# Tuning an antibody against pantoate–beta-alanine ligase

The target is pantoate–beta-alanine ligase from unclassified Verrucomicrobiota, possibly a single domain of it. The site spans a helix, several strands and neighbouring loops, mixing charged and nonpolar residues.

Target sequence: MVLHKALLAAANASEKSARDIVDLARKMIGAAPLAQIDYVELVDAETLQPVEMVRPNSLLALAVFFGKTRLIDNILLA

Starting antibody Fv: VH: QVQLQQPGAELVKPGASVRLSCKASGYTVYDYYLYWVRQRPGQGLQSIGGISFYDGKTNFNERFKTKATLTVDKSSSIAYLQLNSLTSEDSAVYYCTRRLFGIVGRGFAYWGQGTLVTVSA VL: DIQMTQTTSSLSASLGDRVTISCRASQDIGNELNWYQQKPDGTVKLLIYYASNLQSGVSSRFSGSGSGTDYSLTIKNLEQEDIATYFCQQSEGIIKTFGGGTKLEIK

Computed backbone of the complex, before any changes:
Amino acid sequence: MVLHKALLAAANASEKSARDIVDLARKMIGAAPLAQIDYVELVDAETLQPVEMVRPNSLLALAVFFGKTRLIDNILLA
Amino acid sequence: QVQLQQPGAELVKPGASVRLSCKASGYTVYDYYLYWVRQRPGQGLQSIGGISFYDGKTNFNERFKTKATLTVDKSSSIAYLQLNSLTSEDSAVYYCTRRLFGIVGRGFAYWGQGTLVTVSA
Amino acid sequence: DIQMTQTTSSLSASLGDRVTISCRASQDIGNELNWYQQKPDGTVKLLIYYASNLQSGVSSRFSGSGSGTDYSLTIKNLEQEDIATYFCQQSEGIIKTFGGGTKLEIK
């Protein structure tokens, strides 16, 4: 599933800005022809507020439409 | 602060086309869809569709697919709504709007002032 | 597209009243339900998102409830400034559809 692959690729990136992590995930998902991104966001897992840099307890969350179906996935970054 | 700037009014003739602008500022436009909403006089809000600044992908309310075209200019952070083959039925206020940060919610939290389009002979 | 129905098109109430505005979706929308206030001058403001979350800067006199297909907006201690039209909107689908609106008047 491209969503999970995008999350895993982002999780394996280290010392990256939120912009770089989100852009990586968006690029991977955007390659899928039917995908329409709802959101791709990096946040603090407890407060759900945006973070500028990957840090412990960061959550990468995404939602993507494939046709009329919205799929949601996330990964906690260590 | 998030700002969505729209011209106040456009006067156009039947059969013509018009391109409405929405200048976005105060946020990273790449990260959000920009949505358009129509309101005819005395009527409710109607979603037209949305467009991503990231890749230009669009979604349209079925009833607007032939009437409207959405585009973006990434370098200027301007979204455009083009309306074709105008009739008096297209006279309305056209709003651009941006939603909340997605994980928080998907409500339309930021609204432009709206552009009043008047189609008159 | 998901249809949103507000069966009450207008509602009349007195200052200080508690009013409830109903909204129904044509299918389960998983609490992806938002409420908006449109003042007579055309200004639109988000009040409630995800069925029950109060938007920042919105009076606690407003609250949202419901689930599945049936949702409600409640306004407590009605004030003159609450004269407006209230719209529900679903954000579950790719197309974000609005209800027809409920116009609130103070008698």

Binder residues carry H: for the heavy chain or L: for the light chain, and unprefixed residues belong to the target. Numbering is sequential along each chain. Every structure and binding outcome here is computed rather than measured. Each round mutates the parent, the best design so far.

## Round 1

Would H:Asn59Tyr hurt the binder's grip on the target?

Result: No, predicted binding holds about steady. In CDR-H2, asparagine and tyrosine both merely brush Gln36, so the ring appears to add little. The parent stays.

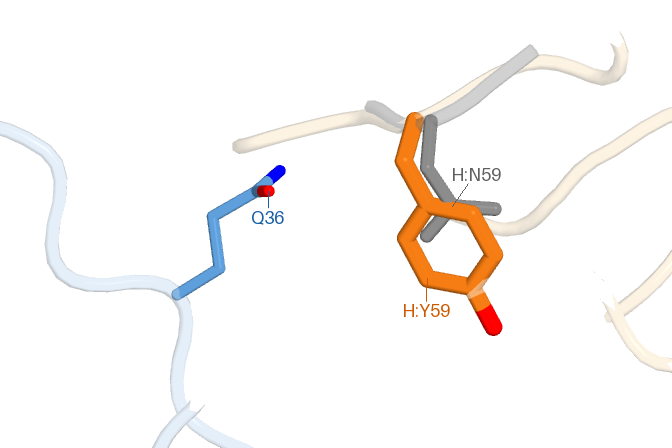
H:Asn59Tyr beside Gln36, with the old side chain gray, the new one orange and target residues blue. Only one of the repeated predictions is pictured each time, with dashes for its possible hydrogen bonds; the discussion ignores those that don't recur across predictions.

## Round 2

Does L:Gly93Val reduce the binder's affinity?

Result: Yes, predicted affinity falls. This CDR-L3 glycine only grazes Phe65, and with valine the binder cannot be placed reliably. A side chain that branches next to the backbone may strain the loop. Glycine stays.

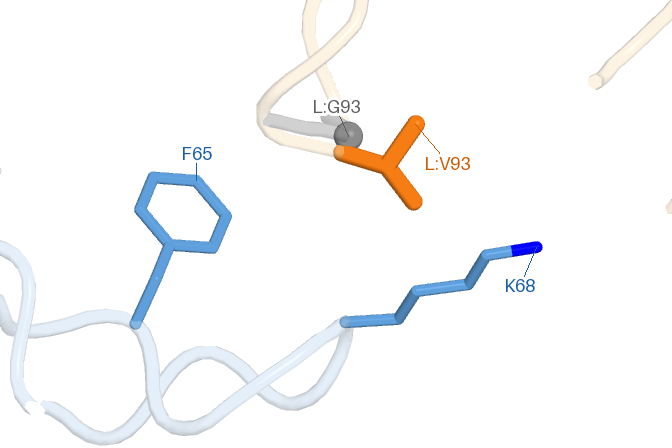
L:Gly93Val with Phe65 and Lys68.

## Round 3

Do H:Arg99Val and H:Phe101Tyr leave binding better or worse than the parent's?

Result: Worse, by prediction. In the parent's CDR-H3, H:Arg99 packs against Asp38, forms a salt bridge with it and hydrogen-bonds to its backbone. H:Phe101 rests on Glu41, Val43 and Pro50. The variant has no dependable pose. Valine cannot replace arginine's polar bonds, a plausible cause, but tyrosine's added hydroxyl may also contribute. Both mutations are dropped.

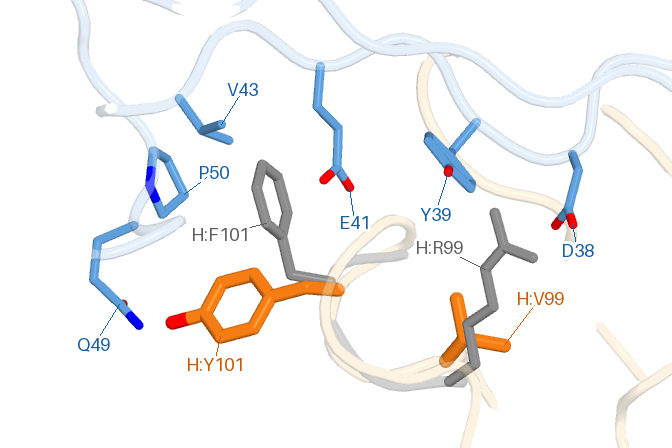
H:Arg99Val and H:Phe101Tyr with Asp38, Glu41, Val43 and Pro50.

## Round 4

Would the L:Gly93Ile variant outcompete the parent?

Result: No, it is predicted to lose. Glycine's light touch on Phe65 again gives way to an uncertain pose. Isoleucine is beta-branched like valine, suggesting that this shape suits the loop poorly. Glycine stays.

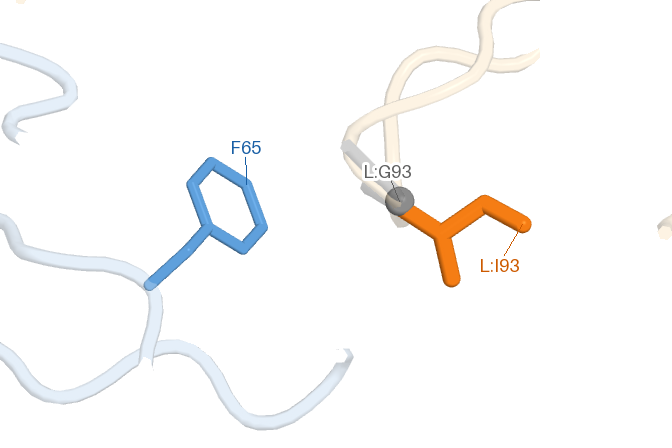
L:Gly93Ile beside Phe65.

## Round 5

Is H:Tyr30Ser better, worse or the same for binding?

Result: About the same, as modelled. This CDR-H1 tyrosine only skims Arg19 and Arg26, while serine hydrogen-bonds to Arg26 through its own backbone. The ring seems to contribute little in this parent, which is retained.

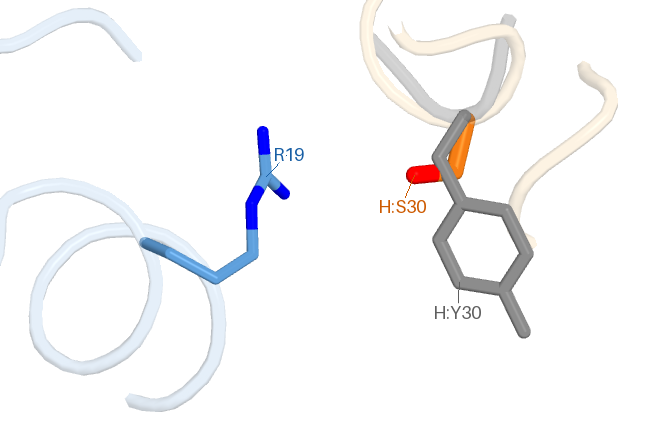
H:Tyr30Ser near Arg19.

## Round 6

Would H:Tyr54Trp with L:Gly93Leu loosen the binder's grip?

Result: No, binding is expected to hold. In CDR-H2, tryptophan extends tyrosine's packing on Arg26 to Asp23 and Lys27. Leucine, like glycine, hardly reaches Phe65, and the salt bridge from L:Glu92 to Arg70 disappears. Leucine branches farther from the backbone and may be tolerated, or tryptophan may offset its cost. Neither is kept.

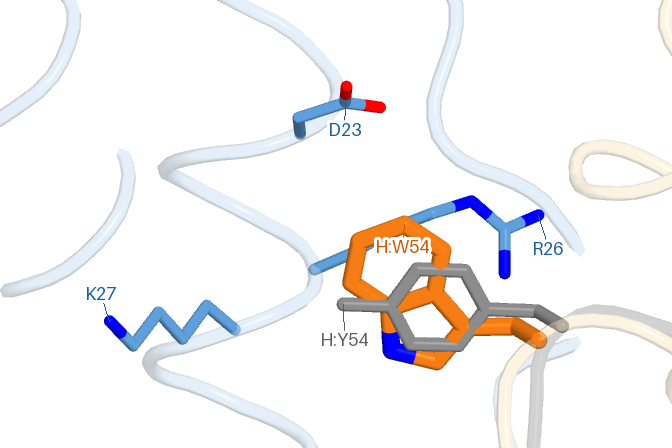
H:Tyr54Trp with Asp23, Arg26 and Lys27.

## Round 7

Do H:Arg106Asp and L:Glu32Ser reduce affinity?

Result: Yes, predicted affinity drops sharply. In the parent, H:Arg106 of CDR-H3 sits near the likewise positive Arg70, while L:Glu32 of CDR-L1 forms a salt bridge with Arg70. Aspartate might relieve repulsion, but serine cannot keep that bridge. With no trustworthy pose for the variant, the contacts cannot apportion the loss. Both are dropped.

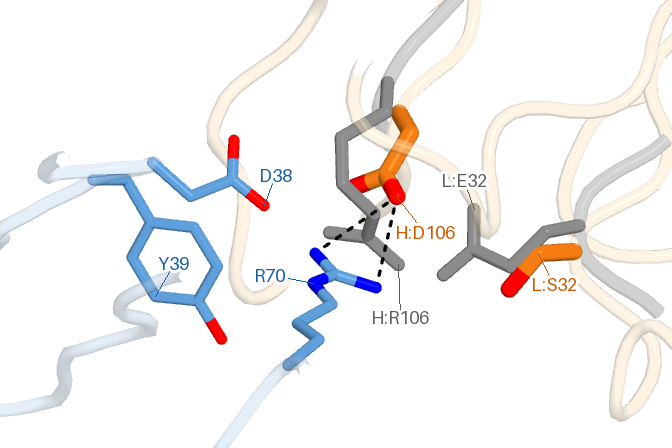
H:Arg106Asp and L:Glu32Ser with Asp38, Tyr39 and Arg70.

## Round 8

Does H:Tyr54Arg leave binding better or worse?

Result: Neither; predicted binding looks about equal. Arginine preserves the packing against Arg26 and adds a salt bridge to Asp23, but brings positive charge close to Arg19 and Arg26. Attraction and repulsion plausibly cancel. The parent stays.

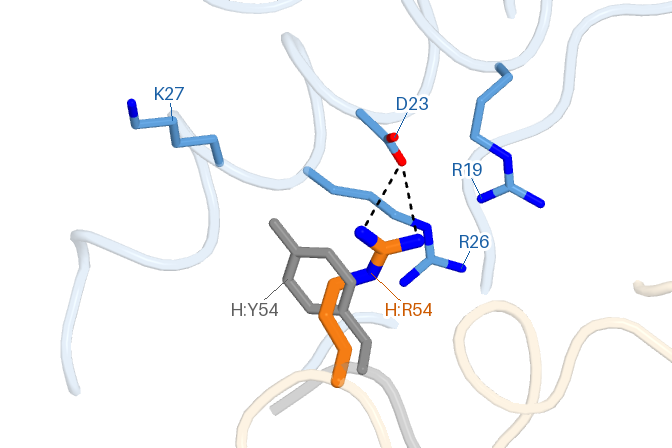
H:Tyr54Arg with Arg19, Asp23, Arg26 and Lys27.

## Round 9

Would the H:Tyr33Asn variant outcompete the parent?

Result: Yes, it is predicted to. This CDR-H1 position hydrogen-bonds to the Ile37 backbone with either residue. New hydrogen bonds join H:Lys57 to the Gly30 backbone and H:Asn59 to Gln36, suggesting that the shorter side chain lets CDR-H2 settle closer. This variant becomes the parent.

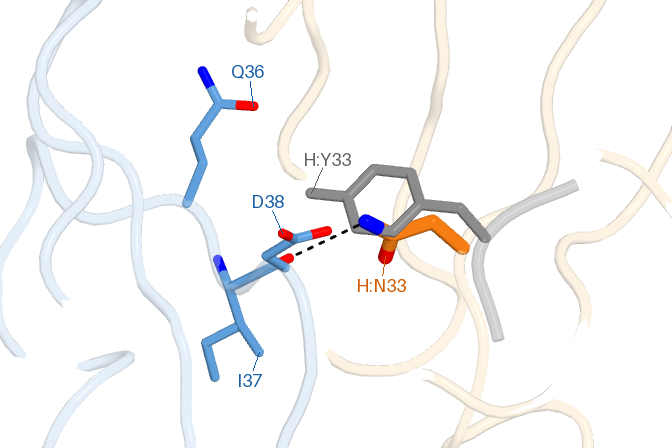
H:Tyr33Asn with Gln36, Ile37 and Asp38.

## Round 10

Is H:Tyr54Phe with L:Glu92Met better, worse or the same as the parent?

Result: Better, as modelled. Phenylalanine lies against Lys27 as well as Arg26, whose long hydrocarbon stems can accommodate a nonpolar ring. In CDR-L3, methionine trades the Arg70 salt bridge for faint contact with Phe65 and Arg70.

Elsewhere, H:Lys57 gains packing and a backbone hydrogen bond at Pro33, and L:Ile94 meets Lys68. H:Arg99 loses its bond to the Asp38 backbone, and H:Ile103 leaves Val43. Neither mutation can be credited alone, and both carry forward.

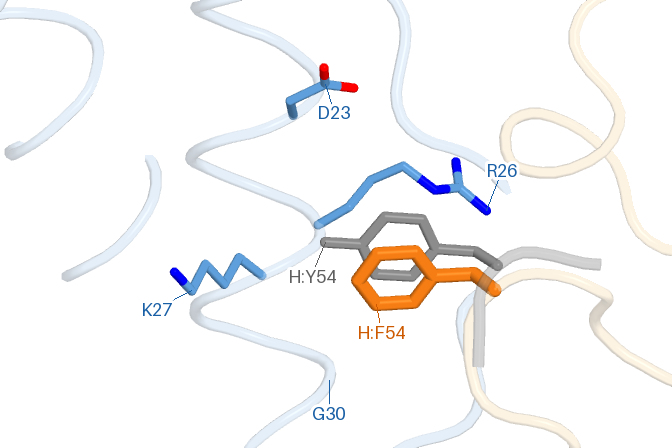
H:Tyr54Phe with Asp23, Arg26, Lys27 and Gly30.

## Round 11

Would H:Tyr32Val hurt the binder's grip?

Result: No, it improves predicted binding. Tyrosine scarcely meets Arg26, whereas the smaller valine packs against it, perhaps letting CDR-H1 reseat. H:Tyr30 now rests on Pro50, and both H:Asn33 and H:Arg99 gain hydrogen bonds to the Asp38 backbone.

H:Asp31 loses its salt bridge with Arg19 but also escapes the like charge of Asp23, and H:Lys57 gives up its Pro33 hydrogen bond. This variant becomes the parent.

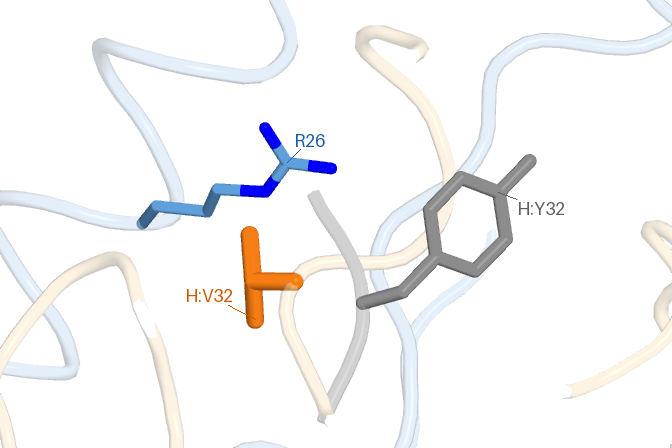
H:Tyr32Val beside Arg26.

## Round 12

Do H:Tyr30Thr and H:Ile103Val reduce affinity?

Result: Yes, computed affinity falls. Threonine keeps a backbone hydrogen bond to Arg26 but loses tyrosine's packing on Pro50 and its bond to the Val51 backbone. In CDR-H3, valine retains contact with Tyr39, Glu41 and Val43 but no longer reaches Ala61.

H:Thr28 and H:Asp31 engage Arg19, while H:Val32 leaves Arg26 and H:Asn33 releases Asp38. Either mutation could be responsible, and both are dropped.

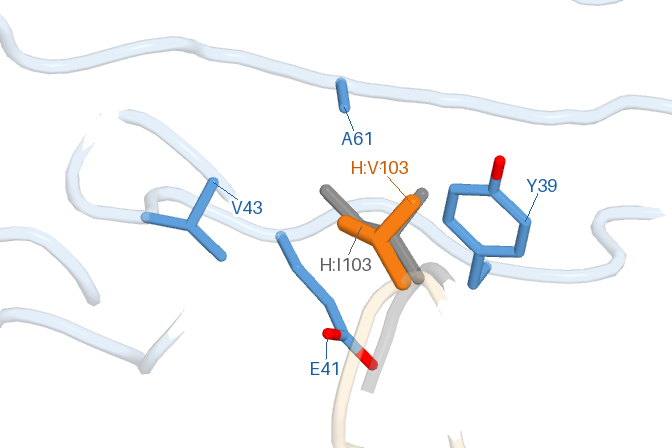
H:Ile103Val with Tyr39, Glu41, Val43 and Ala61.

## Round 13

Does H:Tyr30Thr alone leave binding better or worse?

Result: Worse, by prediction. Threonine only grazes Arg26, and the Pro50 and Val51 contacts vanish. The same CDR-H1 shift toward Arg19 recurs, and H:Ile103 loses its backbone bond to Glu41. Tyrosine seems to anchor the loop now; serine was probably tolerated in round 5 because the ring had yet to make these contacts. Tyrosine stays.

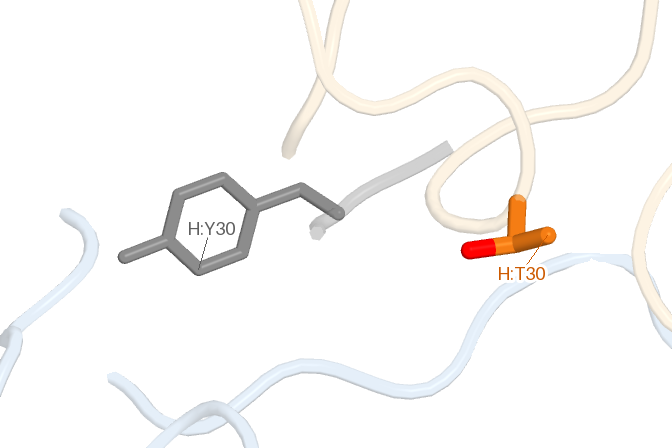
H:Tyr30Thr with the old binder laid onto the new pose and no target residue close enough to draw.

## Round 14

Would the H:Phe54Glu variant outcompete the parent?

Result: No, it is expected to lose. Glutamate still lies against Arg26 but gives up Lys27. Despite those positive neighbours, it gains no salt bridge, and nearby Asp23 may repel it. That reading also fits the earlier tolerance of arginine. Phenylalanine stays.

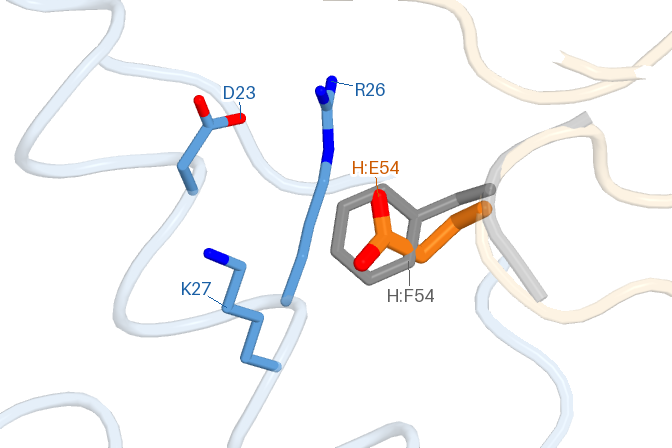
H:Phe54Glu with Asp23, Arg26 and Lys27.

## Round 15

Is H:Ser52Asn better, worse or the same for binding?

Result: About the same, as computed. This CDR-H2 serine has no consistent target contact, and asparagine just reaches Ile37. H:Phe54 adds packing on Asp23, and L:Ile94 replaces H:Lys57 against Gln36, apparently for little net gain. The parent stays.

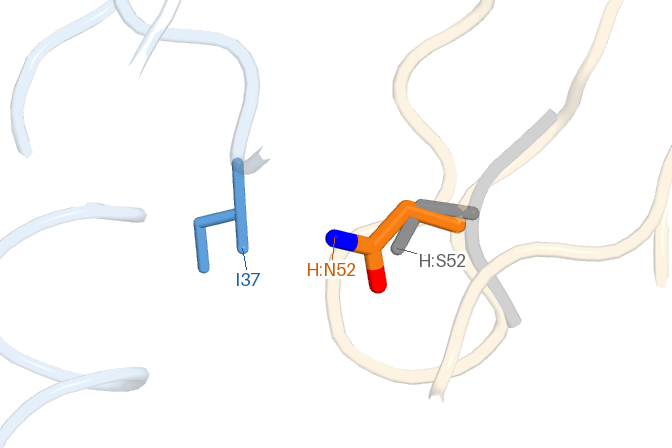
H:Ser52Asn beside Ile37.

## Round 16

Would H:Val104Met with L:Glu32Trp weaken the binder's hold?

Result: No, predicted binding stays about level. In CDR-H3, methionine packs against Leu48, which valine only brushes. Tryptophan replaces the Arg70 salt bridge with packing on Arg70 and Ile72.

The backbones of L:Ser91 and L:Met92 now hydrogen-bond to Arg70 and L:Ile94 meets Gln36, but L:Asp1 loses its salt bridge with Lys68. The new contacts may simply balance the lost charge pairs. Neither mutation is kept.

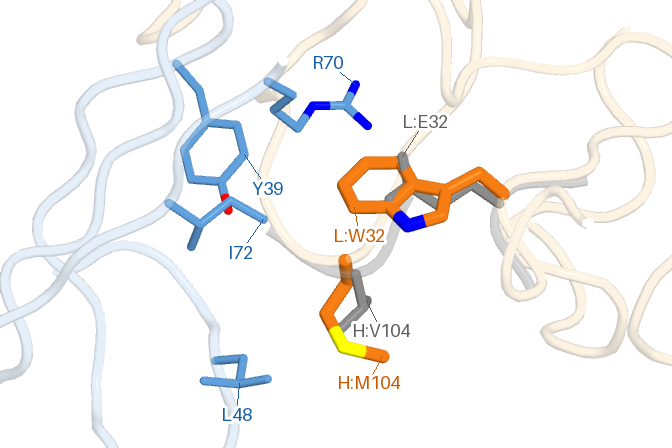
H:Val104Met and L:Glu32Trp with Tyr39, Leu48, Arg70 and Ile72.

## Round 17

Does L:Ile29Val reduce affinity?

Result: No, predicted affinity is essentially unchanged. Neither residue at this CDR-L1 position contacts the target consistently, so trimming one carbon probably matters little. The parent stays.

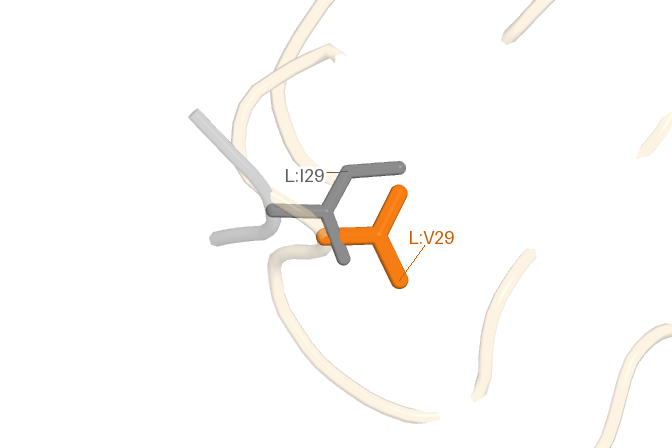
L:Ile29Val, with no target residue close enough to draw.

## What the target wants from a binder

The best design comes from round 11 and carries H:Tyr32Val, H:Tyr33Asn, H:Tyr54Phe and L:Glu92Met. It is predicted to bind far better than the start, with a confidently modelled interface.

Final sequence: VH: QVQLQQPGAELVKPGASVRLSCKASGYTVYDVNLYWVRQRPGQGLQSIGGISFFDGKTNFNERFKTKATLTVDKSSSIAYLQLNSLTSEDSAVYYCTRRLFGIVGRGFAYWGQGTLVTVSA VL: DIQMTQTTSSLSASLGDRVTISCRASQDIGNELNWYQQKPDGTVKLLIYYASNLQSGVSSRFSGSGSGTDYSLTIKNLEQEDIATYFCQQSMGIIKTFGGGTKLEIK

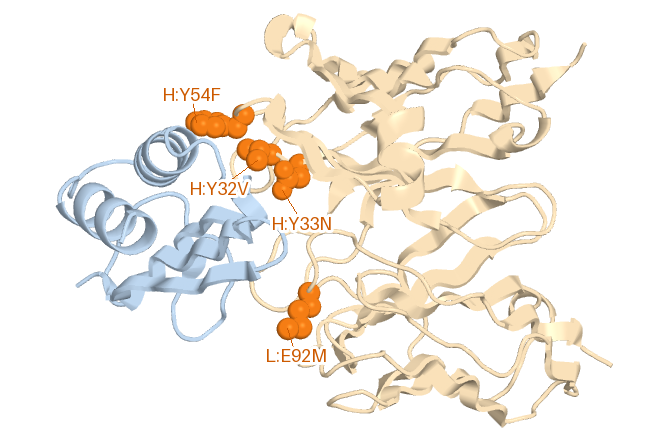
The final complex, with the target pale blue, the binder pale orange and side chains that differ from the start as orange spheres.

Along the helix, the predictions favor compact valine at H:32 against Arg26 and an aromatic ring at H:54 across Arg26 and Lys27. They favor short, polar asparagine at H:33, bonding to the Ile37 and Asp38 backbone. With these in place, they prefer tyrosine at H:30, reaching Pro50 and Val51.

The modelled interface also rests on positions never mutated alone. Positive H:Arg99 pairs with Asp38, and H:Lys57 bonds to the target backbone. Hydrophobic H:Phe101 covers Glu41 and Pro50, H:Ile103 covers Tyr39, Val43 and Ala61, and L:Ile94 meets Phe65. Acidic L:Glu32 pairs with Arg70, although tryptophan there is tolerated alongside H:Val104Met.

The predictions disfavor beta-branched residues at L:93, glutamate at H:54 and threonine at H:30. They also argue against pairing H:Arg99Val with H:Phe101Tyr and, most strongly, H:Arg106Asp with L:Glu32Ser.